# Shaping a nanobody against TehB

The target, tellurite resistance protein TehB from Rhodobacterales (possibly a single domain): MRPAVPSTLQKYSESPLFDQDTVPDALLRDHNTKAGVWGLIVVSEGALTYLRDAHPAQIVTADAPAVIYPEEPHSVHPKGKVRFKVEFYRLPKEGEAE

The starting nanobody: QVQLVETGGGLVQTGGSLRLSCKASGRGASNYVMGWFRQAPGKERDFVAKIGWNGGSTTYADSVKGRFTISRDNASNMVYLLMNNLKPEDTAVYYCAAAFPDPPDPEDVEEWDYWGQGTQVTVSS

Predicted starting complex, target first:
């Protein structure tokens, strides 16, 4: 079973493509999204480790994306060479549904 | 860490123009969403404008739409705010700000991770 962002949410933003040298410091440290904001870690090459409190470390690859839940502290850690991005989702605001 | 330094503030007459600059430095500075806020004396810090990672997605406060233009140059890690048709109510300290991820509610100061020290803009009658 692959984790998925709820279908009622709309992608409102997408990060640049990162690699092991360009990942933002915010993602390398304990990071969380605001209430109502979900993320999807999408790896196109290589792998990274996704860490959350009280969960086993999760290896994220092209075949195994990871979901960032609202307000849940997390961090990502490249496993050598990697290419990835993060997609961000929330409920549509009034007048934004497309 | 990202450090932000604003320049370009000053005194200008009503109807005039001014361009503010923000130099962003530090690891991954180009990977942040950038914005401008302003704070008039005795008031809270108010959202002015936001520009996305690639420079194409912009958002403006209603009070500045059509008068202000935000832009960025990732090669130089510069962010600009071109302010035209300035009014006395635009008088404020202007702050550059950076965020990750892209703020869903850019008007919320808590969405923004890094701030500059600010530059004063004074619009005389």
């Amino acid at each position: 079973m692959r984790p998925a962002v709820p279908s009622t949410l709309q992608k409102y933003s997408e990060s640049p493509l990162f690699d092991q040298d360009t990942v933002p410091d915010a993602l390398l440290r304990d990071h969380n999204t605001k209430a109502g904001v979900w993320g999807l870690i999408v790896v196109s090459e290589g792998a990274l480790t996704y860490l959350r409190d009280a969960h086993p470390a999760q290896i994220v690859t092209a075949d195994a994306p990871a979901v960032i839940y609202p307000e849940e502290p997390h961090s990502v850690h490249p496993k050598g060479k990697v290419r990835f991005k993060v997609e961000f989702y929330r409920l549509p605001k009034e007048g934004e549904a497309e | 860490q990202v450090q932000l330094v604003e320049t370009g503030g000053g005194l200008v007459q009503t109807g005039g123009s001014l361009r503010l600059s923000c130099k962003a430095s530090g690891r991954g500075a180009s990977n942040y969403v950038m914005g401008w806020f302003r704070q008039a004396p005795g008031k809270e810090r108010d959202f002015v404008a936001k520009i996305g990672w690639n420079g194409g997605s912009t958002t403006y406060a209603d009070s500045v739409k059509g008068r202000f233009t935000i832009s960025r140059d990732n090669a130089s890690n510069m962010v600009y705010l071109l302010m035209n048709n300035l009014k006395p109510e635009d008088t404020a300290v202007y702050y550059c700000a950076a965020a990750f991820p892209d703020p869903p509610d850019p008007e919320d100061v808590e969405e923004w991770d890094y701030w500059g020290q600010g530059t004063q803009v004074t619009v005389s009658s």

The site combines the target's strands around Tyr12 and Phe88, a helix from Asp25 to Leu28, and loops carrying Phe18, Asp21 and Lys34. Numbering is sequential along each chain, and every change is in the binder. All structures and binding effects here are computed and would need testing in the laboratory.

## CDR3 and the neighboring loops

What happens with Trp53Arg, Asn54Ser, Asp102Glu and Pro104Ile together? Trp53 lies along the target's Glu14 to Pro16, Asn54 has no lasting contact, Asp102 hydrogen-bonds to Tyr12 and Ser13, and Pro104 meets Tyr12, Val37 and Lys93. The variant ranks far worse and has no reliable pose. Losing the broad tryptophan ring is one possible cause.

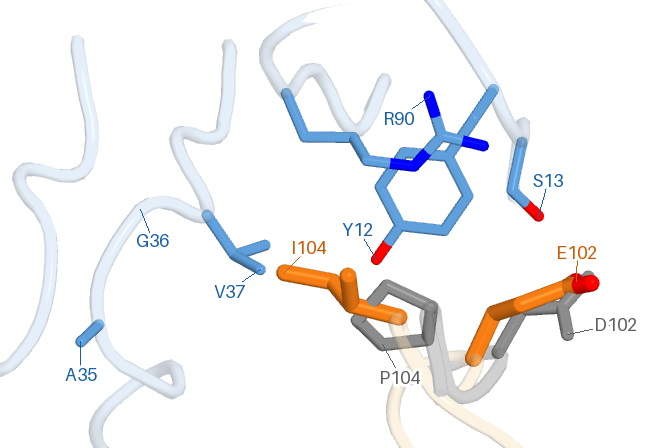
Pro104Ile and Asp102Glu, laid onto the earlier pose near target Tyr12 and Ser13, with old side chains gray, new ones orange and target residues blue. Each close-up shows one of several predicted models, with close polar atoms joined by dashes; some don't hold up in repeat predictions, and the text doesn't count them.

What if Asp102Glu and Pro104Ile accompany Arg27Gln and Phe100Ile instead? Arg27 forms a salt bridge with the target's Asp25, and Phe100 rests against its Phe18, Pro24, Leu27 and Phe88. This set is far superior by the score and becomes the working design. Gln27 reaches target Asp21 and hydrogen-bonds to the Val23 and Asp25 backbone, Ile100 gains His31, and Ile104 gains Arg90. The fit around the helix may improve, but no single change can take the credit.

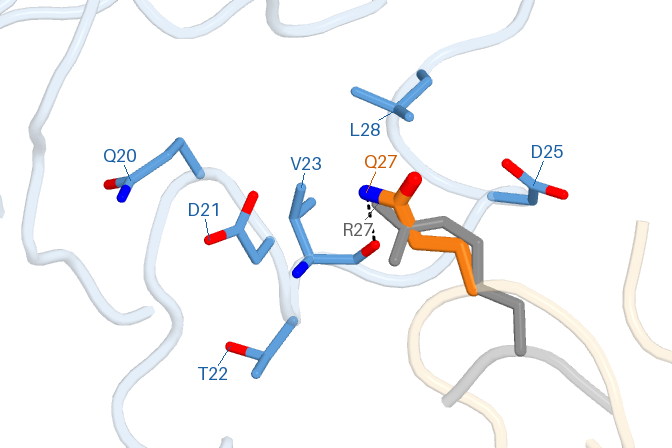
Arg27Gln beside target Asp21, Val23 and Asp25.

## CDR1 along the helix approach

How does Gly28Thr fare, where glycine only grazes the target's Thr22 to Pro24? It is expected to hurt greatly. Thr28 finds no stable partner, and the binder's Gln27 and Tyr32 each lose a hydrogen bond. The loop may need glycine's backbone freedom.

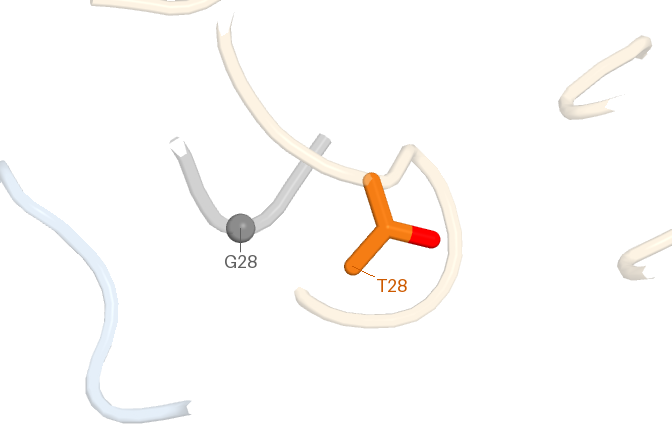
Gly28Thr, with the old binder laid onto the new pose and no target residue close enough to draw.

What about Asn31Ile, Tyr32Phe, Glu110Gly and Glu111Asp? Asn31 hydrogen-bonds to the target's backbone at Thr22, and Tyr32 at Asp25 and Ala26, while both glutamates brush Lys34. The variant ranks much worse, with its placement uncertain. Removing CDR1's polar groups may contribute.

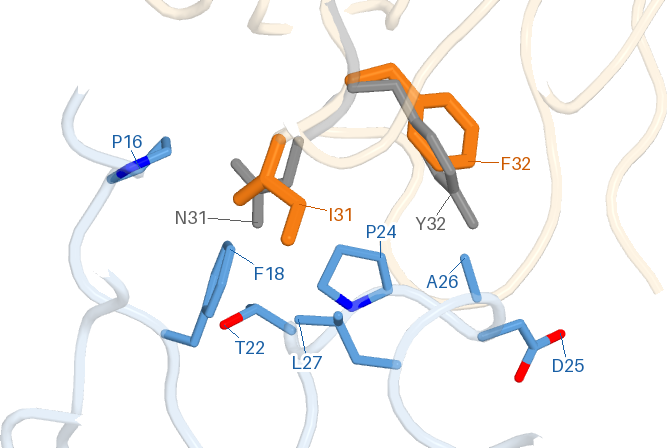
Asn31Ile and Tyr32Phe, laid onto the earlier pose near target Phe18, Thr22 and Ala26.

## CDR3 around the target's Lys34

Does Asp113Gly matter, when Asp113 has no lasting target contact? It is expected to help and joins the working design. Gly113 also stays clear, but Glu111 gains a salt bridge to the target's Lys34, while Ile100 loses its hydrogen bond to His31. The benefit is probably indirect, perhaps through loop shape.

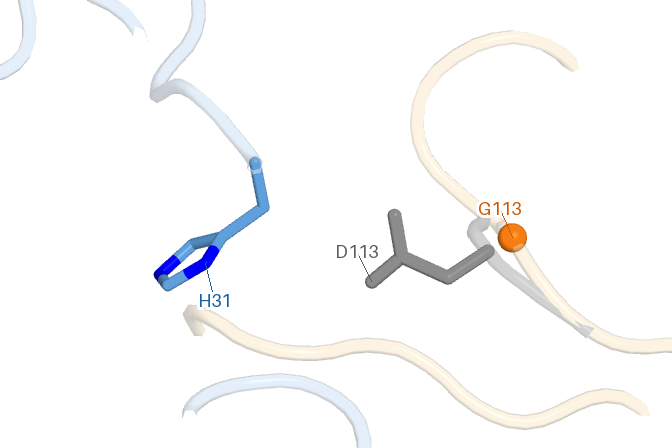
Asp113Gly near target His31.

What do Pro101Tyr and Ile104Thr do? Pro101 touches the target's Phe88, and Ile104 its Tyr12, Val37 and Arg90. The pair ranks better and is carried forward. Tyr101 spans target Thr33, Val37 and Phe88 and hydrogen-bonds to the Lys34 backbone, while Thr104 also bonds to Lys34. Both plausibly suit a surface mixing nonpolar and polar groups, though their contributions are not separated.

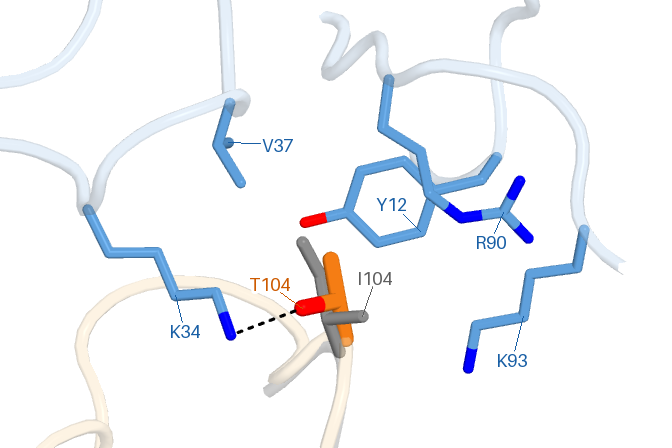
Ile104Thr among target Tyr12, Lys34, Arg90 and Lys93.

## CDR1 beside the target's Phe18 and Asp21

How does Asn31Arg compare, given that Asn31 touches the target's Phe18 and Pro24 and bonds to the Thr22 backbone? It is far inferior by the score. Arginine spreads to target Pro16 but loses the hydrogen bond, suggesting that a short, well-placed polar group matters more than extra surface.

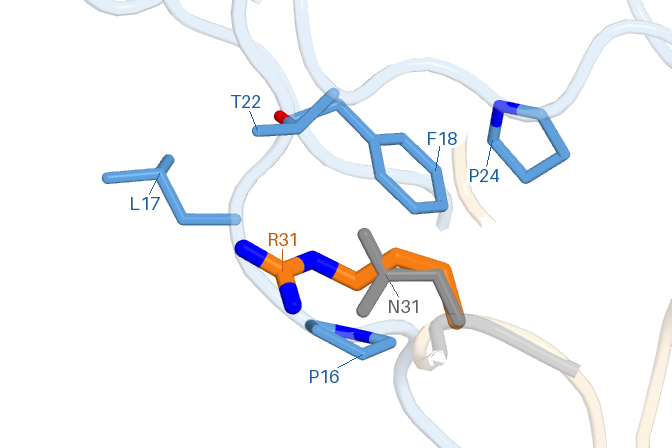
Asn31Arg near target Pro16, Phe18, Thr22 and Pro24.

And Gln27Glu, where glutamine touches the target's Asp21 and bonds to Val23 and Asp25? The prediction is that it hurts substantially. Only contact with Asp25 survives. Glutamate cannot donate the amide's hydrogen bond to Val23, and the nearby aspartates probably repel it.

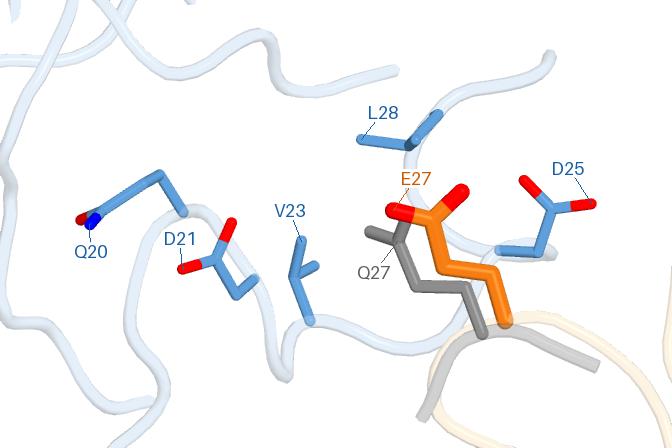
Gln27Glu near target Asp21, Val23 and Asp25.

## Across CDR3 and back to CDR1

What follows from Ile100Tyr, Glu102Ile, Asp108Val and Tyr114Asn? Ile100 touches the target's Leu27 and His31, Glu102 its Tyr12 and Ser13, and Tyr114 its Ala26, while Asp108 has no regular partner. This variant ranks far worse. Tyr100 adds a bond to target Asn32 and Ile102 keeps its neighbors, but the Ala26 contact and the bonds from Thr104 and Glu111 to Lys34 vanish, which may outweigh the gain.

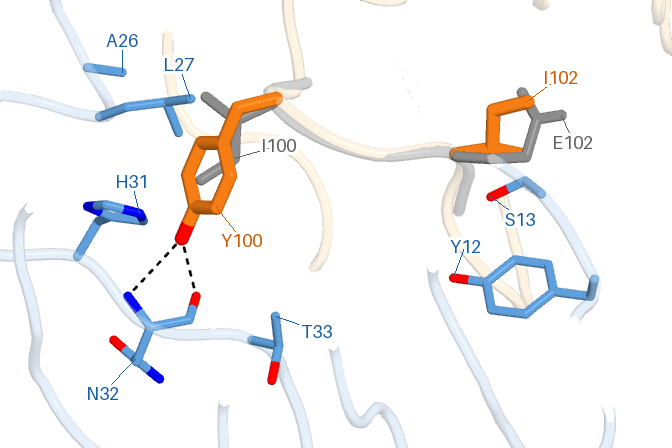
Ile100Tyr and Glu102Ile near target Tyr12, Ser13, Leu27 and His31.

What about Asp108Tyr and Tyr114Ile, of which only the latter replaces a contact, with the target's Ala26? They are expected to hurt badly, and no dependable pose emerges. Tyr114's ring may matter, but it is not tested alone.

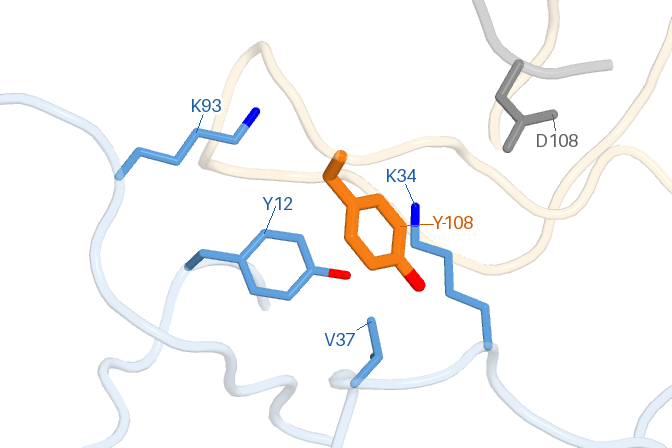
Asp108Tyr, laid onto the earlier pose near target Tyr12, Lys34 and Lys93.

How do Gln27Arg, Gly28Thr, Ile100Phe and Glu102Asp fare? The first two old residues face the target's Asp21 to Asp25 stretch, and the others its Leu27 and His31, and Tyr12 and Ser13. The result is far inferior by the score. Phe100 and Asp102 keep their partners and Thr28 meets target Thr22 and Pro24, but Arg27 disengages. Gly28Thr already hurt alone and may be partly responsible.

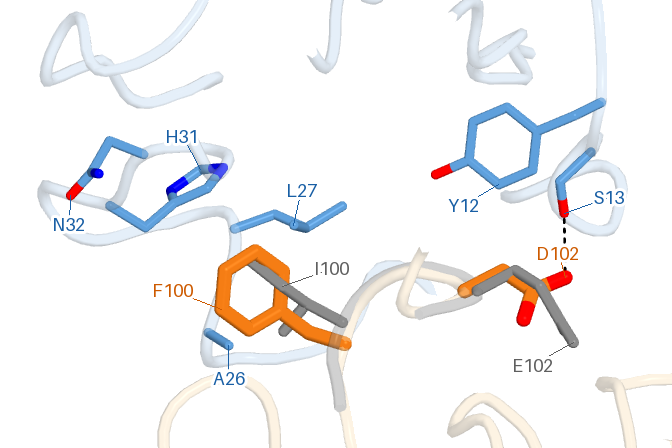
Ile100Phe and Glu102Asp near target Tyr12, Ser13, Leu27 and His31.

What of Asn31Gln and Glu102Asp, altering the residues bonded to the target's Thr22 and Tyr12? The pair ranks much worse. Gln31 touches only target Pro16, and Asp102 loses its hold. Side-chain length may matter at either position.

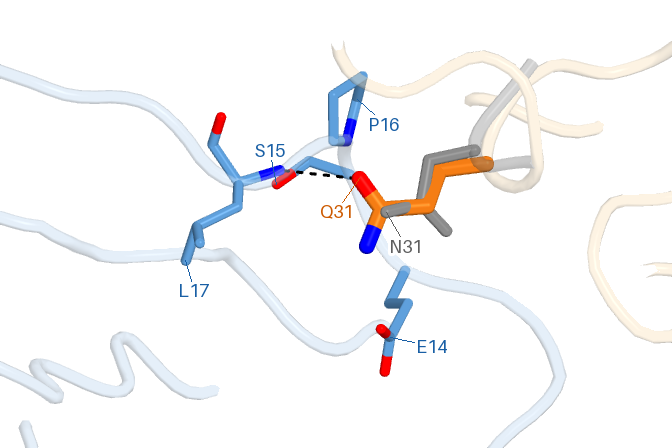
Asn31Gln near target Ser15 and Pro16, with the old binder laid onto the new pose.

What happens with Gly28Ile, Glu102Met, Thr104Ser and Glu111Arg? Gly28 skims the target's Thr22 to Pro24, Glu102 and Thr104 touch its Tyr12, and Thr104 and Glu111 bond to Lys34. The set is expected to hurt severely and cannot be placed with confidence. Arginine facing a lysine is one suspect, and losing glycine another.

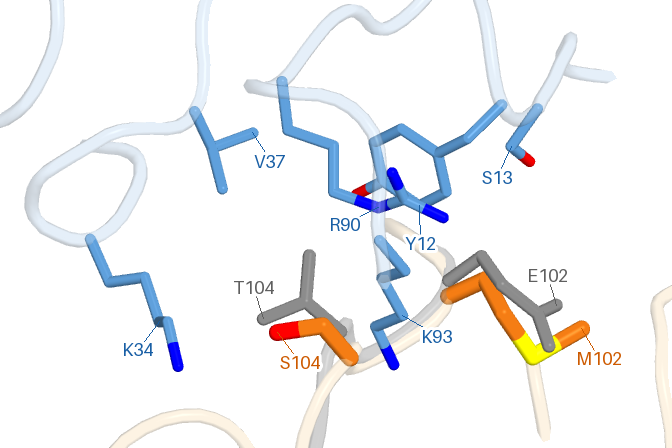
Thr104Ser and Glu102Met, laid onto the earlier pose near target Tyr12, Ser13 and Lys34.

## The tyrosines at 32 and 101

How does Tyr32Val fare, where tyrosine rests on the target's Pro24 and Ala26 and bonds to the Ala26 backbone? It ranks far worse, leaving the pose in doubt. Valine probably lacks both the reach and the hydroxyl needed here.

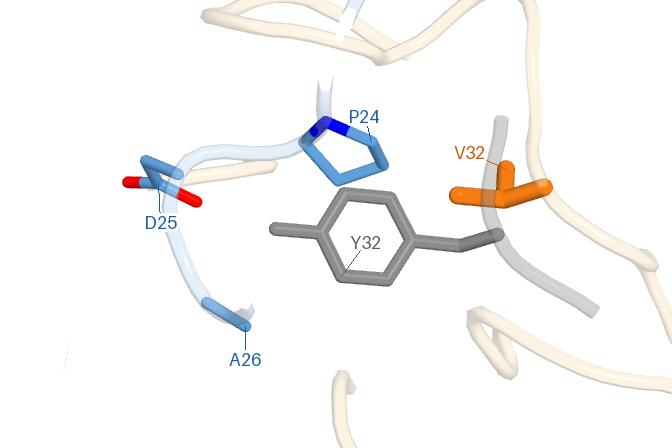
Tyr32Val near target Pro24, Asp25 and Ala26.

And Tyr101Gln, where the ring covers the target's Thr33, Val37 and Phe88? It proves greatly inferior by the score. Glutamine bonds to target Tyr12 but loses Val37 and the Lys34 backbone, and Thr104 and Glu111 lose their Lys34 bonds too. The ring may organize this whole patch.

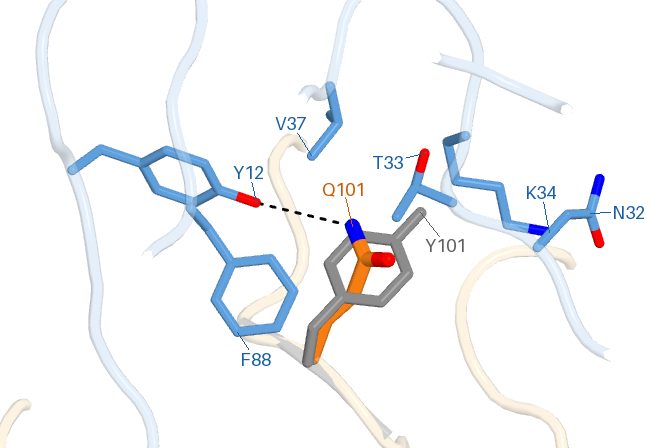
Tyr101Gln among target Tyr12, Lys34, Val37 and Phe88.

## The target's Arg90 and Asp25

What do Gly28Leu and Thr104Asn bring? Gly28 lies lightly by the target's Thr22 to Pro24, while Thr104 meets its Tyr12, Lys34, Arg90 and Lys93. The variant ranks far worse. Asn104 bonds to target Arg90 but leaves Tyr12 and Lys34, and Gln27 loses Asp21 and Val23. Bulk at position 28 may again disturb CDR1.

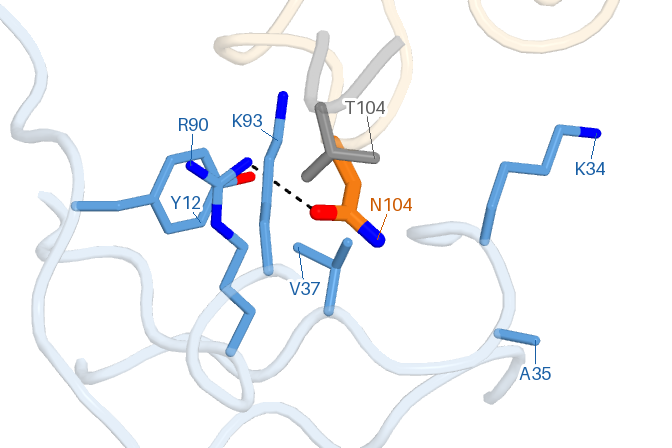
Thr104Asn near target Lys34, Val37, Arg90 and Lys93.

What about Gln27Met, Tyr101Met, Thr104Asp and Asp105Tyr? Gln27 bonds to the target's Val23 and Asp25, Tyr101 and Thr104 bond to Lys34, and Asp105 just brushes that lysine. Together they are expected to hurt greatly. Met27 loses target Val23, Met101 retains only Phe88, and Tyr105 grazes Lys93. Asp104 forms a salt bridge to target Arg90, apparently too little compensation.

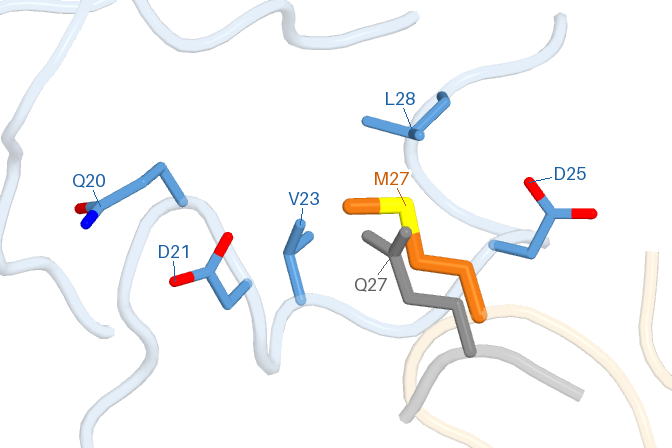
Gln27Met near target Asp21, Asp25 and Leu28.

## The whole interface

The best design carries Arg27Gln, Phe100Ile, Pro101Tyr, Asp102Glu, Pro104Thr and Asp113Gly. It ranks far better than the start, and its predicted interface is confident.

Its sequence: QVQLVETGGGLVQTGGSLRLSCKASGQGASNYVMGWFRQAPGKERDFVAKIGWNGGSTTYADSVKGRFTISRDNASNMVYLLMNNLKPEDTAVYYCAAAIYEPTDPEDVEEWGYWGQGTQVTVSS

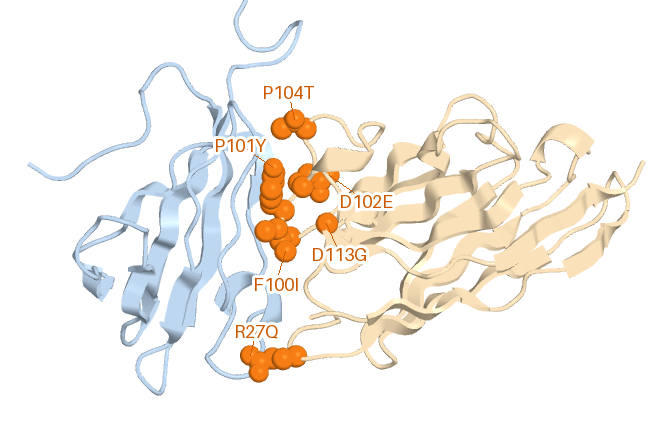
The final complex, with the target pale blue, the binder pale orange and side chains that differ from the start as orange spheres.

In CDR1, the predictions favor a neutral amide at 27, glycine at 28, a short amide at 31 and tyrosine at 32, together following the target's backbone from Asp21 to Ala26. In CDR3, they favor tyrosine at 101 over the target's Val37 and Phe88, and glycine at 113.

Other preferences rest on combined changes and are less certain. These are Trp53 against the target's Pro16, a branched nonpolar Ile100 against Leu27, Glu102 beside Tyr12, a small polar Thr104 and acidic Glu111 facing Lys34, and Tyr114 on Ala26.

The predictions argue against negative charge at 27, bulk at 28, longer side chains at 31, and losing the rings at 32 and 101.